Client: The target is a GIY-YIG domain-containing protein: MQKEYSVYMMTNERNTVIYTGVTNDLERRVYEHKQKITKGFTRRYNICKLIYTEYFSDINEAIAREKQIKAGSRKNKEQLIRDFNPKWKDLSDAL

The starting nanobody, numbered sequentially along its chain, is: AVQLQASGGGFVQPGGSLRLSCAASGFTKSILAMGWFRQAPGKEREFVSAINRLVGNTYYADSVKGRFTISRDNSKNTVYLQMNSLRAEDTATYYCAAIRTNRIRDRGAYSYWGQGTQVTVSS

This is the structural model for those sequences.
């Protein structure tokens, strides 16, 4: 059985708030965010677009990467997004 | 696991064109980007081009910009490299590769590699 973990970033409609997370089921987690059935920050700020992801087979690597991205500045997050998804397209339909 | 099958290599005169194909099979949803590296005799394997599976953003080595075009068909999990205006220095074994992270140009970060296909450009 192949294990997969995702480190991802999502944003609101106007691209003003960036949320970073890690999950073992990206499609389900994005669905949960879009349906506002998650709590806290993502529900409060209407986080709705998946704009970045990286995949890992090792949970420890995924957690370390998530922490690294979370600790970074908004500018650092924007650079990752600019390199990967310069138009800030919602990636959920491409999953 | 992901398997990559490259095809389309061959012999061509300078100025000619070839189109390489690379089909992915297996657990392809874990692939962030697919692309091509090449290795000439006596040289290190070098980045040529890649395309992001989710967005379609493209990347090119400076030496091939304007001459090579990478494209994708996600319904077939296949990427294509259209190589135009070929030169002798493009002669190499071309390898399809797939990466799971955003280190697109970093050869060491690629998780899956196909068998090479030979491209020979000579008069």
């Amino acid at each position: 059985m192949q294990k997969e973990y995702s480190v991802y970033m999502m944003t609101n409609e106007r691209n003003t708030v960036i949320y970073t997370g890690v999950t073992n089921d990206l499609e389900r987690r994005v669905y949960e965010h879009k349906q506002k059935i998650t709590k806290g920050f993502t529900r409060r700020y209407n986080i709705c677009k998946l704009i970045y992801t990286e995949y890992f087979s090792d949970i420890n690597e995924a957690i370390a990467r998530e922490k690294q991205i979370k600790a970074g500045s908004r500018k650092n997050k924007e650079q990752l997004i600019r390199d990967f998804n310069p138009k800030w397209k919602d990636l959920s339909d491409a999953l | 696991a992901v398997q990559l099958q490259a095809s389309g290599g061959g012999f061509v005169q300078p100025g000619g064109s070839l189109r390489l194909s690379c089909a992915a099979s297996g657990f392809t949803k874990s692939i962030l980007a697919m692309g091509w590296f090449r290795q000439a005799p006596g040289k290190e394997r070098e980045f040529v081009s890649a395309i992001n599976r989710l967005v379609g953003n493209t990347y090119y080595a400076d030496s091939v910009k304007g001459r090579f075009t990478i494209s994708r068909d996600n319904s077939k999990n296949t990427v294509y490299l259209q190589m135009n205006s070929l030169r002798a220095e493009d002669t190499a074994t071309y390898y399809c590769a797939a990466i799971r992270t955003n280190r697109i140009r970093d050869r060491g970060a690629y998780s899956y590699w196909g068998q090479g296909t030979q491209v020979t450009v000579s008069s």

Consultant: All structures and outcomes here are predictions rather than measurements, so real binding may differ.

Client: The first step is p.Val55Ala, in the binder's CDR2. How does it fare?

Consultant: It is favored by the calculation and becomes the current lead. Valine rests against target Asn85; alanine keeps that contact and adds a hydrogen bond from its backbone to target Lys89. Nearby, binder Arg53 gains a hydrogen bond to target Tyr55, and binder Leu54 reaches target Leu95. The smaller side chain probably lets the loop settle closer.

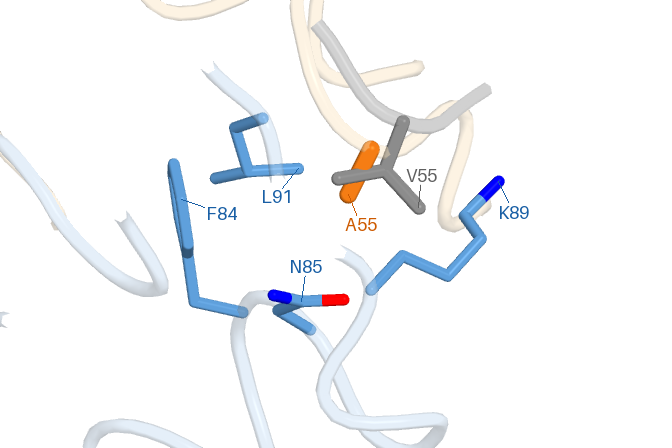
Close-up of p.Val55Ala, with the old side chain in gray, the new one in orange, and target Phe84, Asn85, Lys89 and Leu91 in blue. Each close-up shows one of several predicted models, with close polar atoms joined by dashes; only those that persist from model to model count as bonds in the text.

Client: What about p.Arg100Asn, in CDR3?

Consultant: The calculation strongly disfavors it. Arginine lies along target Tyr55, Phe56 and Ser57 and hydrogen-bonds to the Phe56 backbone. Asparagine retains only the main-chain pairing with target Tyr55, apparently being too short to cover this surface. Binder Asn52, Arg53 and Thr101 lose contacts too.

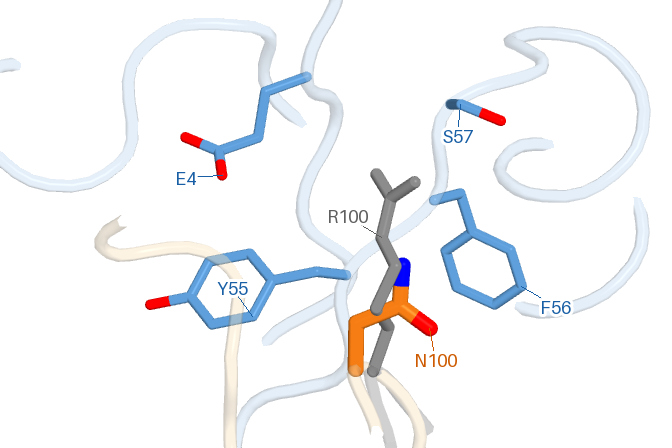
The p.Arg100Asn mutation beside target Tyr55, Phe56 and Ser57.

Client: And p.Tyr59Glu, in CDR2?

Consultant: That is disfavored. Tyrosine leans on target Asp83 and hydrogen-bonds to its backbone, whereas glutamate finds no lasting contact. A shorter, negatively charged side chain is plausibly a poor neighbor for an aspartate.

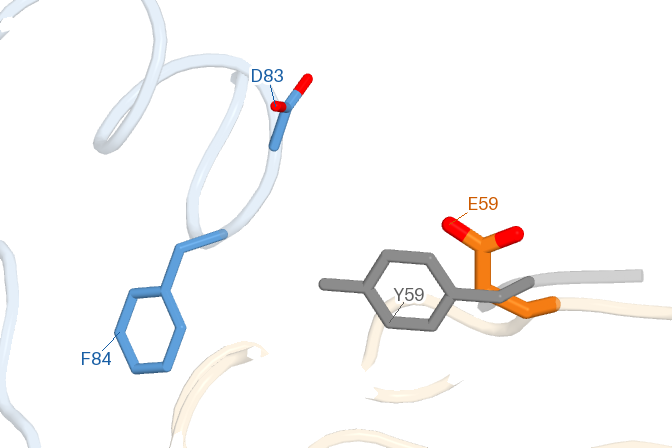
The p.Tyr59Glu mutation with target Asp83 and Phe84.

Client: How does p.Asn102Arg, in CDR3, compare with the current lead?

Consultant: It is heavily disfavored. Asparagine hydrogen-bonds to target Tyr52 and fits against that residue, Glu54 and Phe84. With arginine, the nanobody cannot be placed reliably on the target. The long, charged side chain may not fit, but there are no trustworthy new contacts to confirm that.

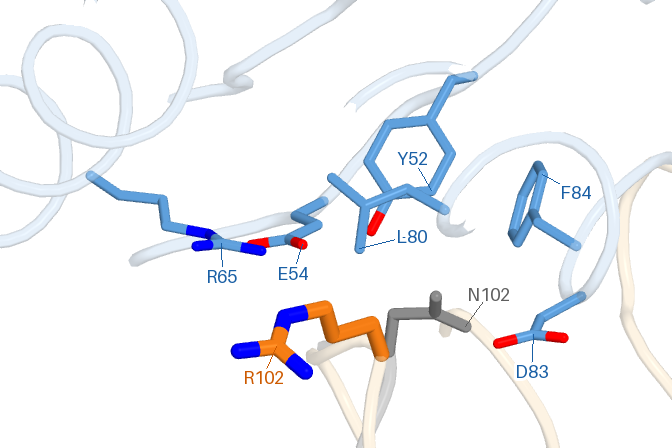
The site of p.Asn102Arg, including target Tyr52, Glu54, Arg65 and Phe84.

Client: In CDR1, what does p.Leu32Trp do?

Consultant: The calculation disfavors it by a wide margin. Leucine nestles among target Thr53, Tyr55 and Phe84. Tryptophan hydrogen-bonds to the Thr53 backbone, but of that packing it keeps only Phe84. Binder Asn52 and Arg53 lose hydrogen bonds, and binder Leu54 leaves target Leu91, suggesting that the large ring also pushes CDR2 out of place.

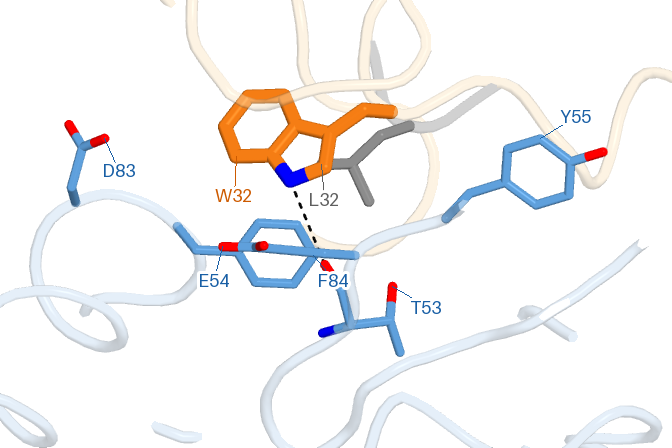
The p.Leu32Trp mutation near target Thr53, Tyr55 and Phe84.

Client: Back in CDR2, what happens with p.Ala55Tyr?

Consultant: It is strongly disfavored. Alanine touches target Asn85 and bonds through its backbone to target Lys89, while tyrosine yields no dependable model of the complex. Since even valine ranks below alanine, limited room is the likely cause.

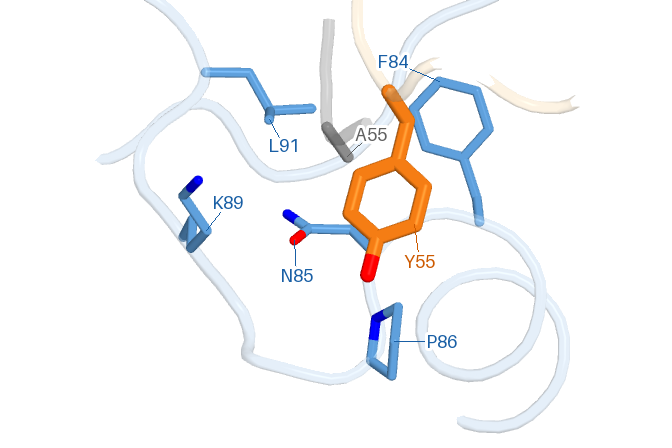
The site of p.Ala55Tyr, including target Asn85, Pro86, Lys89 and Leu91.

Client: What is the result for p.Asn102Lys?

Consultant: This step is also heavily disfavored by the calculation. Asparagine's defined fit against target Tyr52, Glu54 and Phe84 gives way to an uncertain binding arrangement. Lysine and arginine are both long and positive, so these variants cannot separate the effect of length from that of charge.

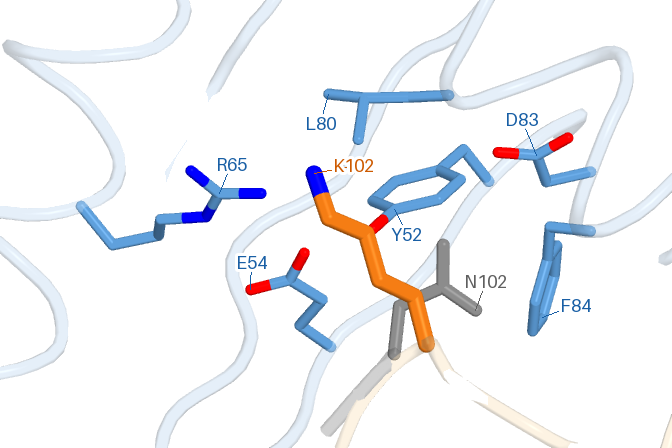
The p.Asn102Lys mutation with target Tyr52, Glu54, Arg65 and Phe84.

Client: How about p.Asn52Thr, in CDR2?

Consultant: The calculation disfavors it. Threonine still touches target Phe84 but lacks asparagine's hydrogen bond to that residue's backbone, perhaps because its hydroxyl cannot reach as far as the amide. Binder Leu32 also loses target Thr53, while binder Arg100 and Thr101 give up contacts with target Phe56.

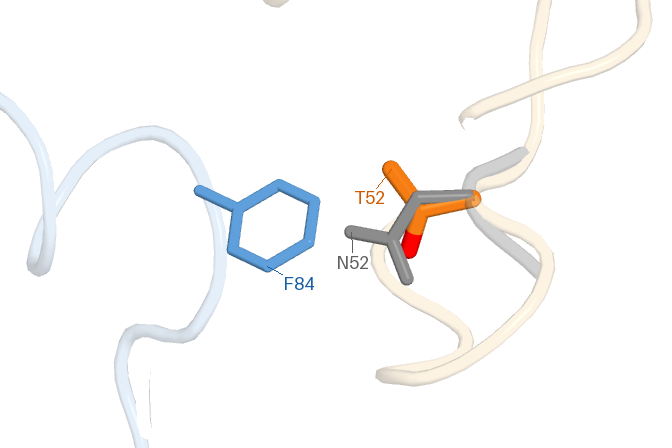
The p.Asn52Thr mutation beside target Phe84.

Client: And p.Asn57Thr, in the same loop?

Consultant: This one is favored, and it joins p.Val55Ala in the current lead. Both side chains sit against target Pro86, but the hydrogen bond moves from the backbone of target Asp83 to that of Phe84. Compact threonine may suit this stretch of backbone better. The gain comes even though binder Phe27 loses target Glu4 and binder Arg100 loses its bond to the target's Phe56 backbone.

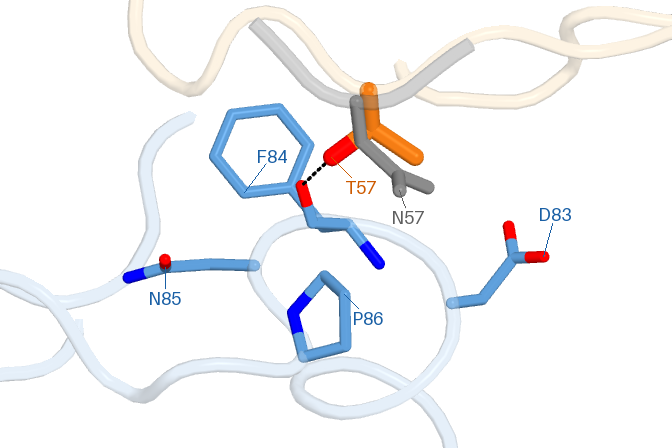
The p.Asn57Thr mutation alongside target Asp83, Phe84, Asn85 and Pro86.

Client: What does p.Ile31Tyr do in CDR1?

Consultant: It is neither favored nor disfavored, so isoleucine stays. Either residue only grazes target Tyr55. Binder Ser30 gains a hydrogen bond to target Glu4 while binder Lys29 loses its salt bridge with target Glu27, and these changes may roughly cancel.

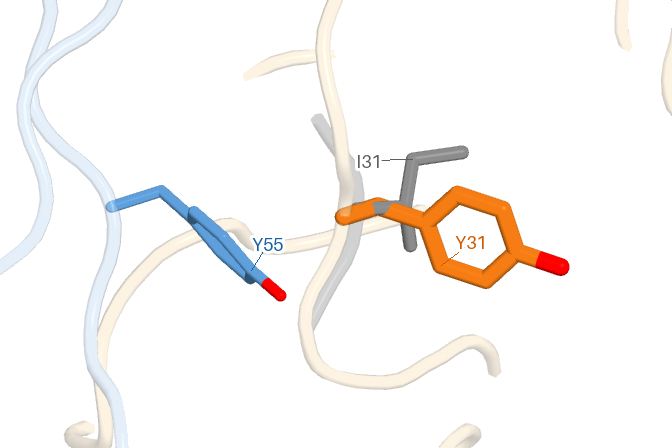
The p.Ile31Tyr mutation with target Tyr55.

Client: Where does p.Tyr59His come out?

Consultant: It is disfavored by the calculation. Histidine only brushes target Asp83, without tyrosine's hydrogen bond to the backbone, and binder Asn52 loses its bond to target Phe84. Binder Arg100 gains contacts with target Phe56, evidently without making up the difference. A smaller ring seems unable to replace the reach of tyrosine's hydroxyl.

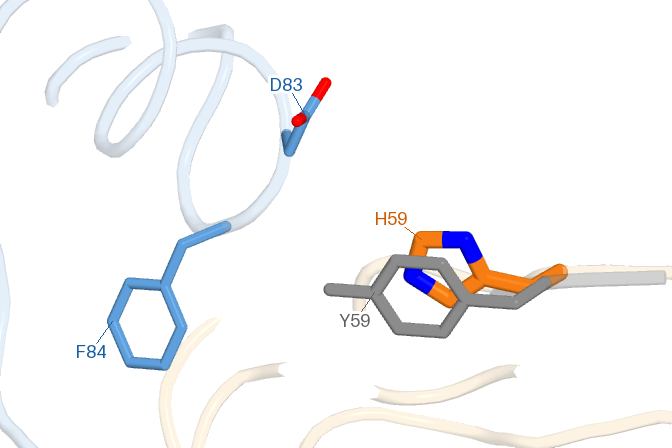
The p.Tyr59His mutation near target Asp83 and Phe84.

Client: What about p.Thr101Ile, in CDR3?

Consultant: The calculation favors it, so the current lead now carries p.Val55Ala/p.Asn57Thr/p.Thr101Ile. Threonine contacts target Phe56; isoleucine keeps that contact and extends to target Glu54. Its larger, nonpolar side chain probably covers more of this strand, where both the aromatic ring and the glutamate's carbon stem offer packing surface.

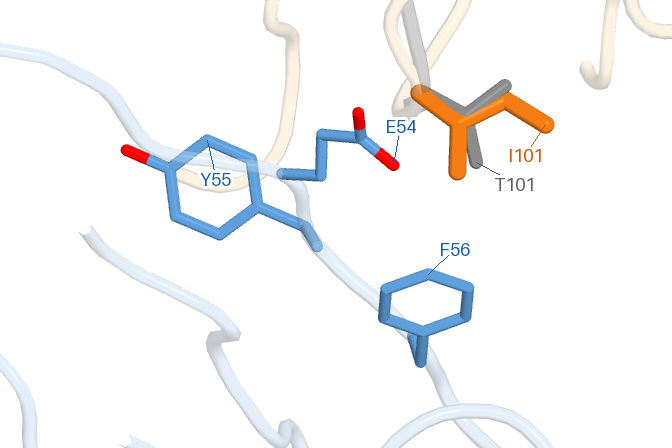
The p.Thr101Ile mutation beside target Glu54, Tyr55 and Phe56.

Client: On that background, how does p.Ala55Leu fare?

Consultant: It is strongly disfavored. Leucine touches target Asn85, Lys89 and Leu91, but alanine's backbone hydrogen bond to Lys89 is gone. Binder Asn52 and Thr57 both lose their bonds to the target's Phe84 backbone, and Thr57 comes off target Pro86. The extra bulk appears to make contacts of its own while prying its neighbors away.

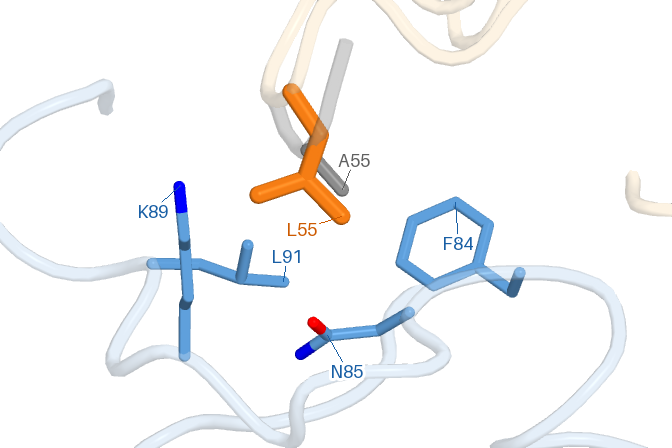
The p.Ala55Leu mutation among target Phe84, Asn85, Lys89 and Leu91.

Client: And p.Tyr59Glu, this time in the current lead?

Consultant: Again the calculation disfavors it. Tyrosine's hydrogen bond to the backbone of target Asp83 disappears, and glutamate forms nothing stable in its place. Binder Asn52 also loses its bond to target Phe84. The preference for tyrosine thus holds in both backgrounds.

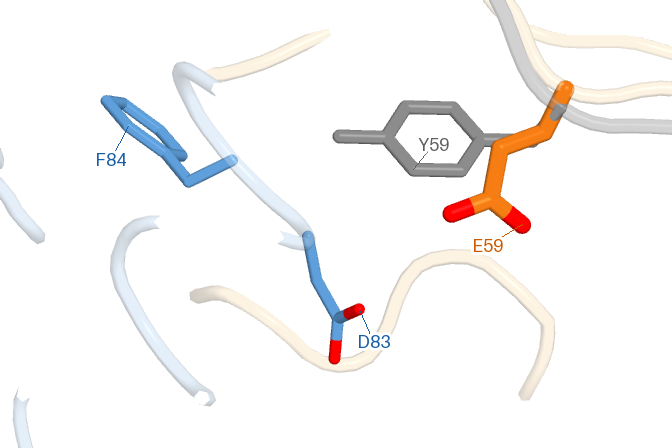
The p.Tyr59Glu mutation at this step, with target Asp83 and Phe84.

Client: What comes of p.Phe27Ile, in CDR1?

Consultant: The calculation is essentially indifferent, and phenylalanine is kept. Its ring rests on target Gln2, which isoleucine hardly reaches, while binder Ser30 picks up a contact with target Tyr55. Either the ring's contact matters little or the new one offsets its loss.

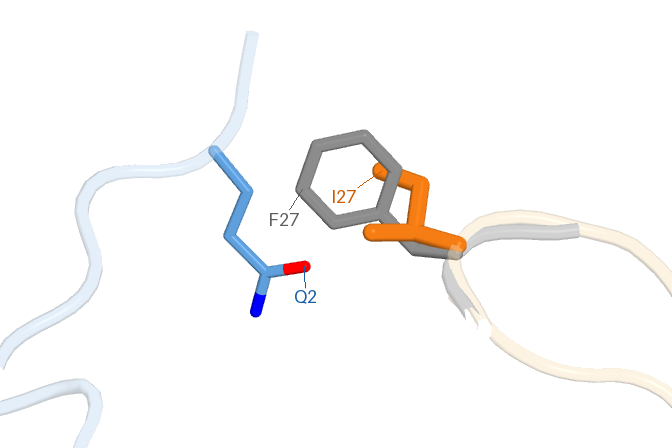
The p.Phe27Ile mutation beside target Gln2.

Client: How does p.Ile31Asn compare?

Consultant: It is disfavored by a large margin. Isoleucine only skims target Tyr55, and asparagine holds no steady contact, so the direct change explains little. However, binder Leu32 loses target Thr53 and Tyr55, and binder Arg53 loses its hydrogen bond to that same tyrosine. Isoleucine may help hold these binder residues in position, in a way that a small polar side chain cannot.

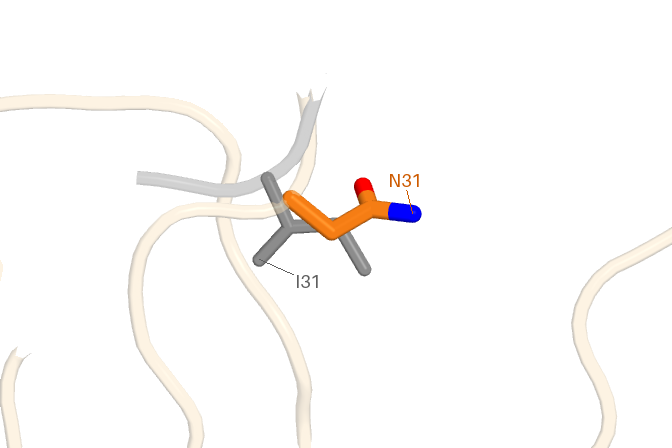
Close-up of p.Ile31Asn, with no target residue near enough to be drawn.

Client: In CDR3, what about p.Arg100Tyr?

Consultant: The calculation strongly disfavors it. The main-chain pairing with target Tyr55 survives, but arginine's packing against target Tyr55 and Phe56 does not, and binder Ile101 loses target Glu54. New contacts from binder Ser30 to target Glu4 and Tyr55 do not compensate. Arginine's long, flexible chain seems to follow this strand as neither a short amide nor a rigid ring can.

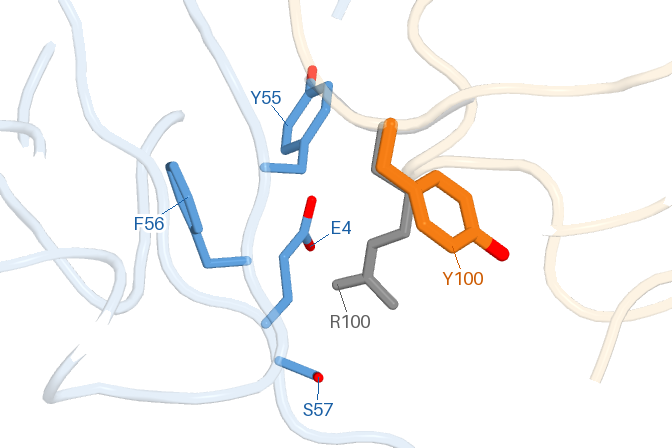
The p.Arg100Tyr mutation with target Glu4, Tyr55, Phe56 and Ser57.

Client: What happens with p.Leu32Lys?

Consultant: That mutation is heavily disfavored. Leucine sits among target Thr53, Tyr55 and Phe84, whereas the lysine variant has no convincing placement on the target. Burying a charge in this largely nonpolar patch would presumably be costly.

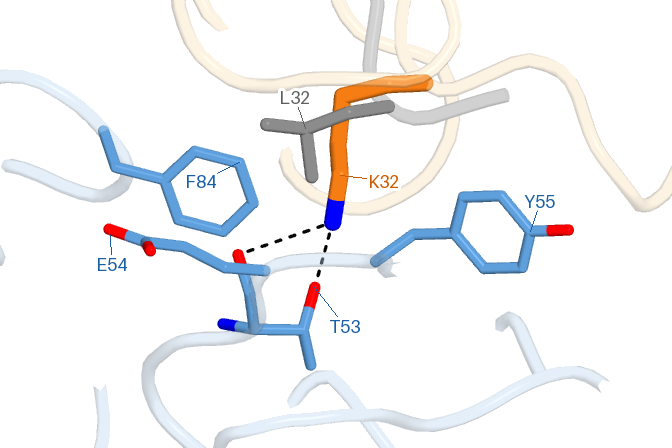
The site of p.Leu32Lys, with target Thr53, Glu54, Tyr55 and Phe84.

Client: And p.Ile31Arg?

Consultant: It is strongly disfavored by the calculation. Where isoleucine scarcely meets target Tyr55, arginine lies against it and forms salt bridges with target Glu4 and Glu27. Yet binder Leu32 loses its hold on target Thr53, Tyr55 and Phe84. As with asparagine here, the harm seems to come from dislodging the neighboring leucine, and the salt bridges do not repay it.

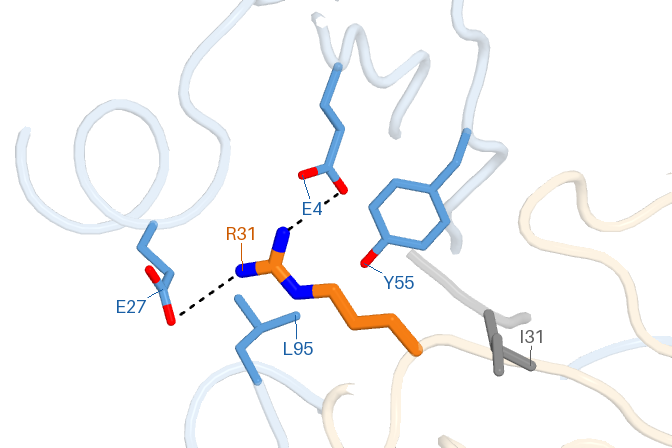
The p.Ile31Arg mutation with target Glu4, Glu27 and Tyr55.

Client: Which design ranks highest overall?

Consultant: The variant carrying p.Val55Ala/p.Asn57Thr/p.Thr101Ile does. The calculation strongly favors it over the start, and its interface is predicted with confidence.

Its sequence is: AVQLQASGGGFVQPGGSLRLSCAASGFTKSILAMGWFRQAPGKEREFVSAINRLAGTTYYADSVKGRFTISRDNSKNTVYLQMNSLRAEDTATYYCAAIRINRIRDRGAYSYWGQGTQVTVSS

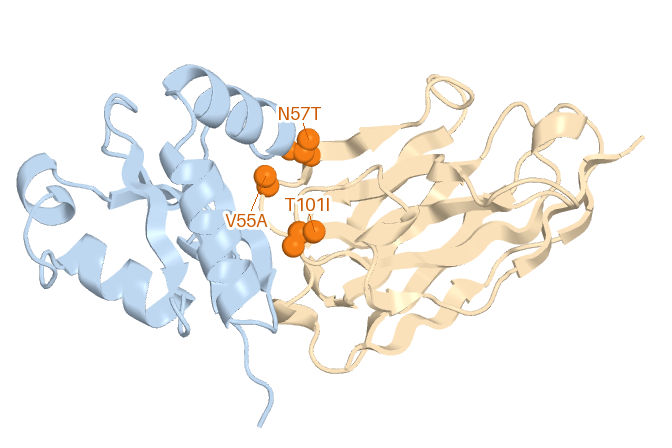
The whole final complex, with the target in pale blue, the binder in pale orange, and the side chains that differ from the start as orange spheres.

Client: So what does this target want from a binder?

Consultant: The predictions favor close packing along the target strand from Tyr52 to Phe56, together with hydrogen bonds to the target backbone at Asp83 and Phe84.

Along the strand, they favor a medium-sized nonpolar leucine at binder position 32, bridging target Thr53, Tyr55 and Phe84. Beside it, isoleucine or tyrosine at 31 appears to give indirect support. In the binder's CDR3, they prefer a long, flexible arginine at 100, a nonpolar isoleucine at 101, and a compact, neutral asparagine at 102 that bonds to target Tyr52.

In CDR2, they favor polar groups with the reach to meet the target's backbone: binder Asn52, Thr57 and Tyr59. Binder position 55 does best with a small alanine, while position 27 in CDR1 accepts either phenylalanine or isoleucine.

On the binder, the predictions argue against bulk at 55, tryptophan or lysine at 32, asparagine or arginine at 31, asparagine or tyrosine at 100, long positive side chains at 102, and shorter ones at 52 or 59. They also suggest judging any new contact by what happens around it, particularly to the packing of binder Leu32 and the hydrogen bonds of CDR2.